The starting design is an antibody Fv modelled against the enamine deaminase RidA, of the YjgF/YER057c/UK114 family. All structures and outcomes here are computed predictions, untested by experiment.

Target sequence: MPTHPDAPARFRVYQGSTLLGWSALESADPPMGVAFGQFIVAPAYAGLQQQVRALAGASQSGLHLVVHHLDQPVPALGVSIQDYSAECGADAIEITVLGIAYPLYEQLFPQAVAAYQQAMG

Starting design: VH: EVQLVQSGAEVKKPGESLKISCKGSGYDYTNDYKGWVRQMPGKGLEWMGIIHPEFSLKRYSPSFQGQVTISADKSITTAYLQWSSLKASDTAMYYCARRRIRRYLYDNALWGQGTLVTVSS VL: DIVMTQTPLSSPVTLGQPASISCRSSQSPTDSRGILTRSWLQQRPGQPPRLLIYEVKNRASGVPDRFSGSGAGTDFTLKISRVEAEDVGVYYCMQRPQQLLTFGGGTKVEIK

Numbering is sequential along each chain. Binder residues are marked VH or VL, and unmarked residues belong to the target.

The Fv covers a largely hydrophobic patch: VH Y33 and VH I50 rest on M32, while VH H52, VH F55 and VH L57 gather around L98. Nearby, D29 forms a salt bridge with VH R59 and a hydrogen bond with VH Y33. CDR-H1 follows the G57 to S59 loop, VH R102 meets Y84, and VL L100 lies against helical Y116, A119 and M120.

The first candidate makes VH D28->N and VH Y33->F in CDR-H1. Its predicted affinity far exceeds that of the starting design. VH D28 only grazes G57, whereas the neutral asparagine forms a backbone hydrogen bond with A58. Phenylalanine lacks the hydroxyl to bond with D29, but keeps M32 and adds L98. Elsewhere, VH Y106 picks up D29, VH N31 bonds to G57 and VH E54 to S61, while the bonds from VH T30 to G57 and VH R102 to Y84 disappear. A purely hydrophobic ring may suit this patch better, though the two edits share the credit. Both carry forward in the running best.

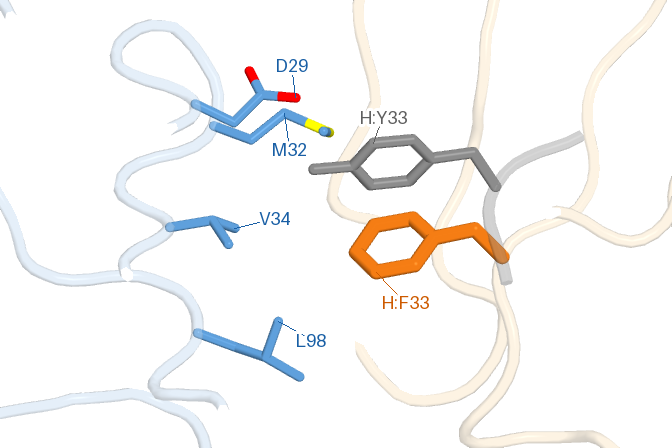
VH Y33->F beside D29, M32, V34 and L98, with the old side chain gray, the new one orange and target residues blue. The close-ups each come from a single predicted structure, whose polar contacts are dashed; the discussion ignores those that don't recur across predictions.

Next come VH E54->D in CDR-H2 and VH I101->V in CDR-H3. Predicted outcome: the pair greatly destabilizes the complex. In the running best, VH E54 hydrogen-bonds to S59 and S61, and VH I101 sits against F36 and T96. Each edit removes one carbon, so lost reach is plausible, but the candidate cannot be placed reliably enough to inspect its contacts.

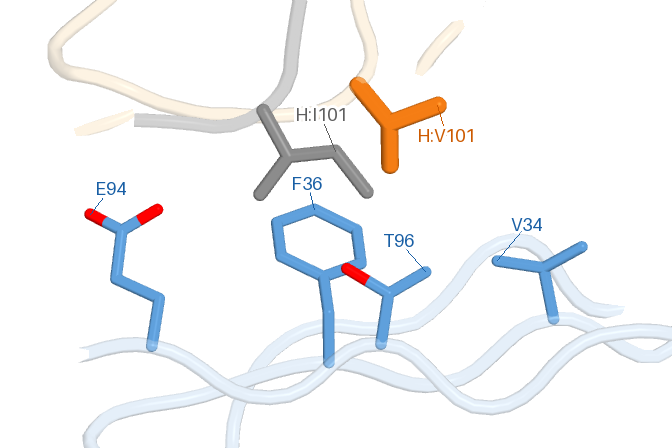
VH I101->V with V34, F36, E94 and T96.

Another candidate pairs VH I101->V with VL Q99->I in CDR-L3. Predicted verdict: a loss. Valine gives up F36 and merely brushes Q82, E94 and T96. VL Q99 lies against D29 and F36, but isoleucine finds no lasting partner. VH Y106 also loses D29, and VL L100 loses Y116 and M120, suggesting that both loops sit less snugly.

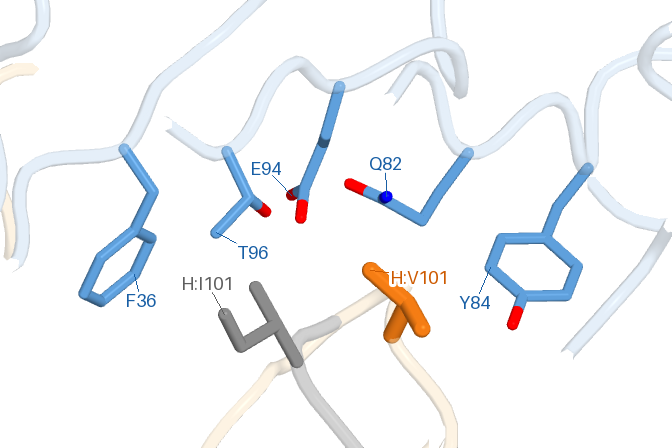
VH I101->V among F36, Q82, Y84, E94 and T96.

Per the model, combining VH Y27->S and VH N31->R in CDR-H1 with VH R103->H in CDR-H3 sharply lowers affinity. The serine and histidine preserve their predecessors' contacts, a faint touch on G57 and a backbone bond to E94. Arginine, however, trades the bonds from VH N31 to G57 and S80 for contact with Q82. The site may need a compact polar residue, although that edit is not isolated.

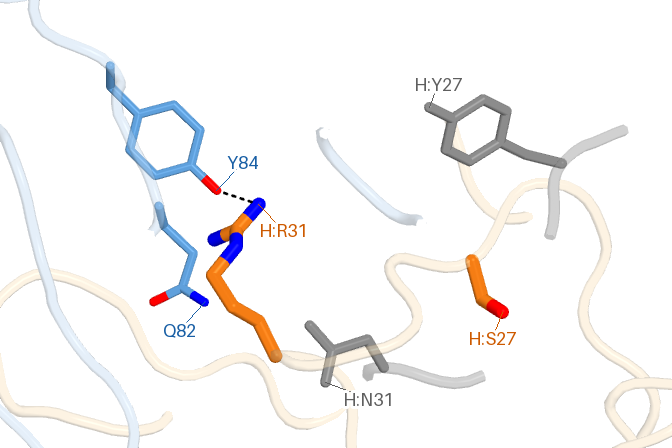
VH N31->R and VH Y27->S with Q82 and Y84, the old binder overlaid on the new pose.

The predicted affinity conferred by VH L57->E in CDR-H2 and VL L100->I in CDR-L3 trails that of the running best by a wide margin. VH L57 normally nestles among M32, L77, L98 and G99, where burying a carboxylate would probably be costly. Isoleucine branches closer to the backbone than leucine and might fit the Y116 helix less well. No dependable pose emerges to check either idea.

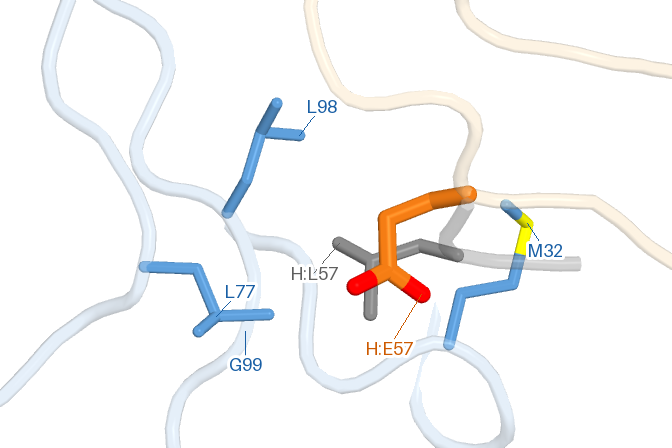
VH L57->E with M32, L77, L98 and G99.

Now take VH T30->L in CDR-H1, VH L105->S in CDR-H3 and VL S32->P in CDR-L1. Predicted outcome: the trio stabilizes the complex. Where threonine skims G57 through S59, leucine lies against S59 and makes a backbone hydrogen bond with G57. VH position 105 grazes F36 either way, and VL position 32 still has no steady partner. VH N31 gains packing against G57, as does VL R33 against E26. Closer seating of CDR-H1 is a plausible explanation, though proline could also help by stiffening CDR-L1. All three edits join the running best.

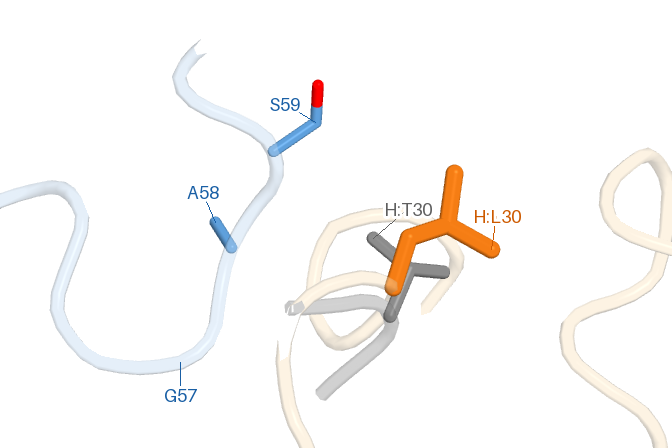
VH T30->L beside G57, A58 and S59.

The next candidate combines VH E54->D with VL Q98->R and VL Q99->I in CDR-L3. Predicted verdict: a large loss. Aspartate holds S59 but drops S61, consistent with its shorter reach. Arginine contacts Y116 in place of A115 and A119, while isoleucine stays against D29. VH L30 also slips off S59, so the cost may be spread over several loops.

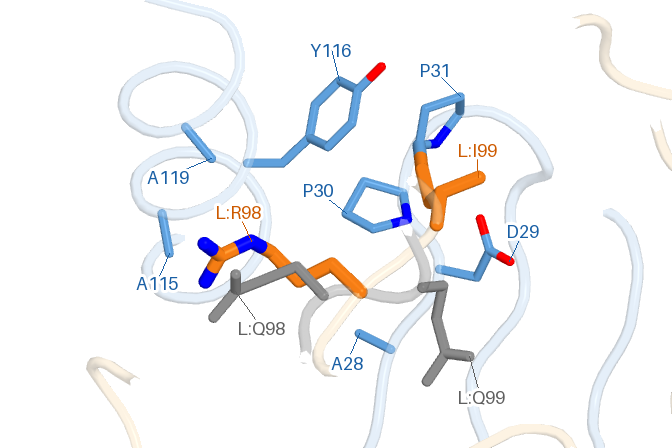
VL Q99->I and VL Q98->R with A28 through P31, A115, Y116 and A119.

Per the model, VH E54->D with VH S105->D greatly lowers affinity. Neither aspartate keeps a steady contact, so the bonds to S59 and S61 and the light touch on F36 vanish. The Fv shifts: VH Y104 replaces VH R102 against Y84, and VH N31 loses S80. Shorter reach and a new charge near an aromatic surface could both contribute.

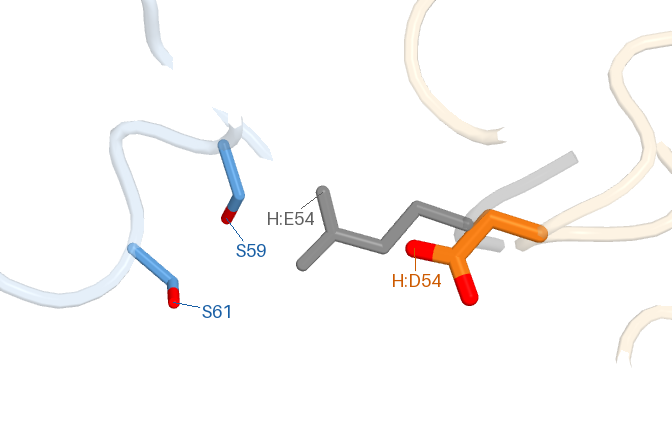
VH E54->D with S59 and S61.

The predicted affinity conferred by VH I101->V, VL Q98->R and VL Q99->I trails that of the running best. Valine retains F36 and T96 but loses a backbone bond to Y84. Arginine leaves A115 and A119 and only brushes A28. The new VL I99 adds a backbone bond to D29 and contact with M32. Those gains apparently cannot offset a looser hold on the helix, where VH P62 loses M120 and VL L100 loses Y116.

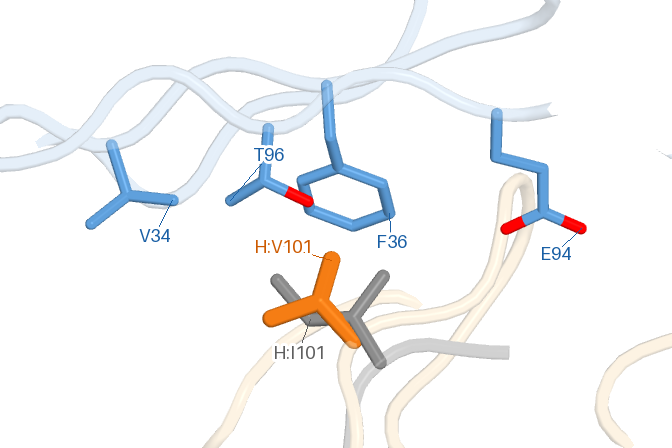
VH I101->V beside V34, F36, E94 and T96.

Consider VH R102->G with VH S105->D, both in CDR-H3. Predicted outcome: the pair strongly destabilizes the complex. Glycine gives up arginine's packing against Y84 and just skims F36 and E94. Aspartate does bond to Y84, but the Fv moves, breaking the bonds from VH N31 to G57 and VH E54 to S59. A local gain seems to come at the expense of other loops.

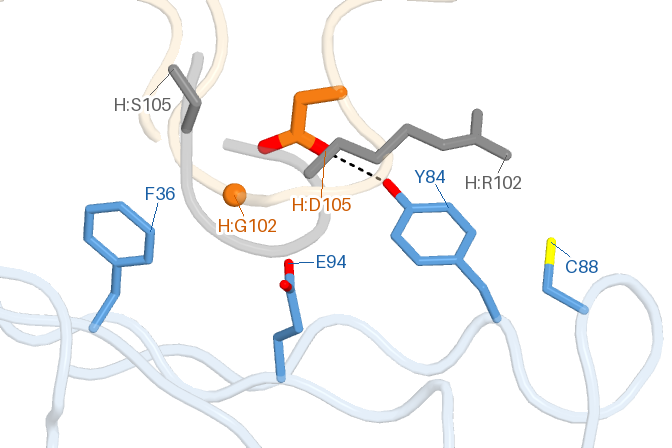
VH R102->G and VH S105->D with F36, Y84, C88 and E94.

A related candidate carries VH R102->G, VH S105->D and VL Q98->R. Predicted verdict: a large loss. Glycine again abandons Y84, aspartate now has no stable partner, and VL R98 keeps only a trace of contact with A115. In the shifted pose, VH N28 engages G57 while VH N31 lets go, again suggesting that CDR-H3 influences how CDR-H1 sits.

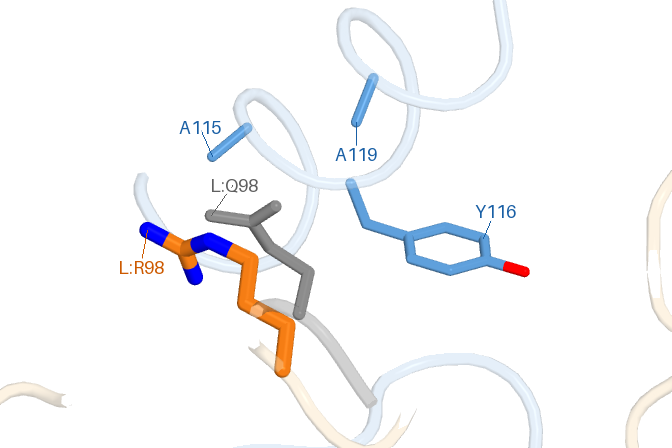
VL Q98->R with A115, Y116 and A119.

Per the model, the CDR-H1 edits VH N31->T and VH F33->W lower affinity steeply. Threonine still bonds to G57 but loses A58 and the bond to S80. Tryptophan keeps M32 and exchanges L98 for V34, while VH L57 loses M32 and G99. The larger ring may crowd the hydrophobic patch, and added CDR-H3 contacts evidently do not compensate.

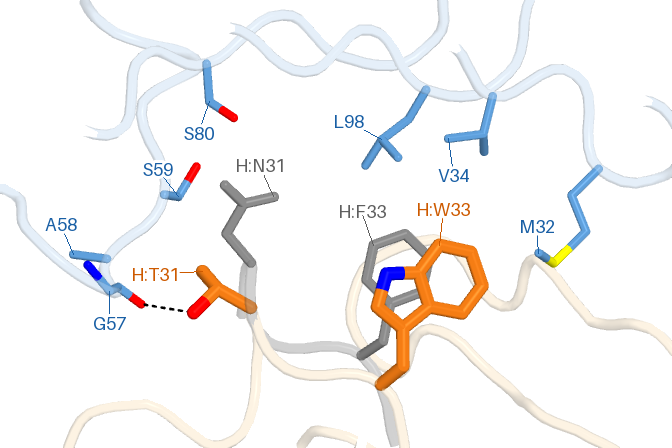
VH N31->T and VH F33->W with M32, V34, G57 through S59, S80 and L98.

With VH I101->V, VH R102->G and VH Y106->I, all in CDR-H3, predicted affinity falls below that of the running best. Valine keeps only F36, glycine leaves Y84, and isoleucine has no hydroxyl to replace tyrosine's bond with D29. The pose shifts and VH N31 releases G57, which fits a role for these larger side chains in positioning the Fv.

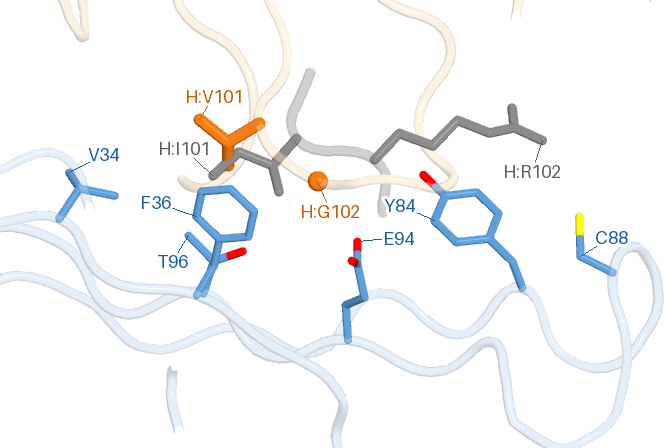
VH I101->V and VH R102->G with V34, F36, Y84, C88, E94 and T96.

Next are VH D32->N in CDR-H1, VH I50->D in CDR-H2 and VL R33->A in CDR-L1. Predicted outcome: they greatly destabilize the complex. The two VH positions all but lose their respective contacts with G57 and M32, and alanine forfeits arginine's packing and hydrogen bond at E26. Salt bridges appear from VH R99 to D29 and VH R102 to E94. The lost contacts and a charge beside hydrophobic M32 probably outweigh them.

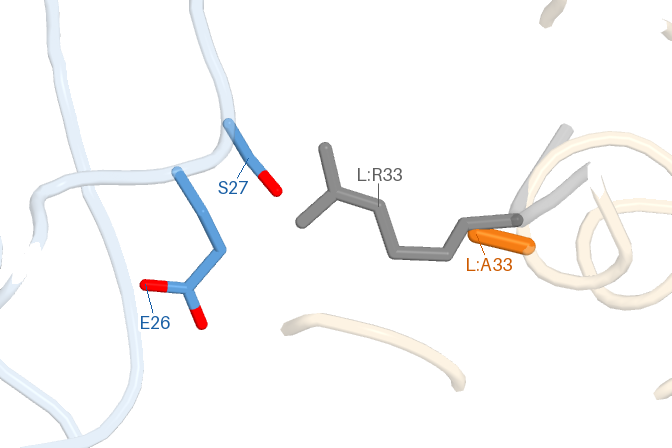
VL R33->A with E26 and S27.

A further candidate makes VH L57->R and VH Y106->G. Predicted verdict: a large loss. Arginine brings charge to leucine's seat among M32, L77, L98 and G99, and glycine removes the side chain that bonds to D29. Either could hurt, but the model finds no trustworthy placement, so the new contacts are unknown.

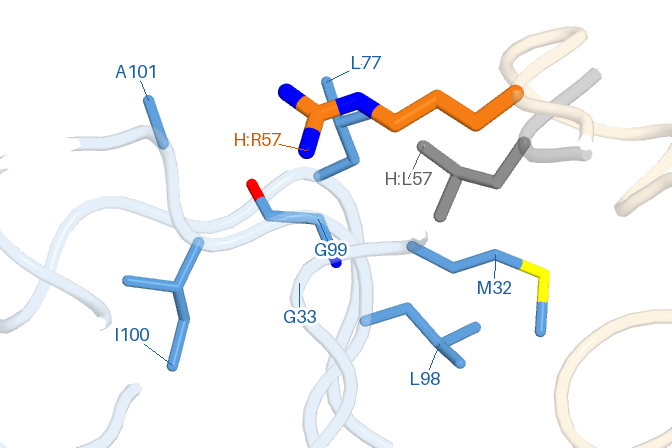
VH L57->R, overlaid on the earlier design's pose, with target residues including M32, L77, L98 and G99.

The best design overall is the sixth candidate, carrying VH D28->N, VH T30->L, VH Y33->F, VH L105->S and VL S32->P. Its predicted binding is far better than the starting design's, and its interface is modelled with confidence.

Final design: VH: EVQLVQSGAEVKKPGESLKISCKGSGYNYLNDFKGWVRQMPGKGLEWMGIIHPEFSLKRYSPSFQGQVTISADKSITTAYLQWSSLKASDTAMYYCARRRIRRYSYDNALWGQGTLVTVSS VL: DIVMTQTPLSSPVTLGQPASISCRSSQSPTDPRGILTRSWLQQRPGQPPRLLIYEVKNRASGVPDRFSGSGAGTDFTLKISRVEAEDVGVYYCMQRPQQLLTFGGGTKVEIK

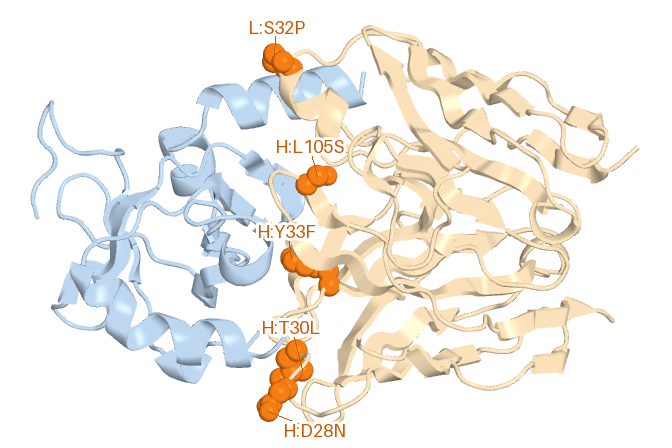
The whole final complex, target pale blue and binder pale orange, with side chains that differ from the start as orange spheres.

Because every candidate combines edits, preferences at single positions remain inferences. The predictions favor a hydrophobic center over M32, L77 and L98, supplied by VH F33, VH I50, VH F55 and VH L57. They also favor CDR-H1 lying backbone to backbone with G57 and A58 through VH N28, VH L30 and a compact, polar VH N31. Around these, polar side chains need reach: VH E54 to S59 and S61, VH R59 and VH Y106 to D29, and VL R33 to E26. VH I101 and VH R102 provide bulk against F36, T96 and Y84, while VL Q98 and VL L100 cover the helix from A115 to M120.

The predictions disfavor combinations that put charge or an oversized ring in the hydrophobic center, replace VH N31, shorten VH E54, trim the contacting side chains of CDR-H3, or place aspartate at VH position 105 or arginine at VL position 98. Above all, they favor new contacts that leave the hydrophobic center and CDR-H1 seated.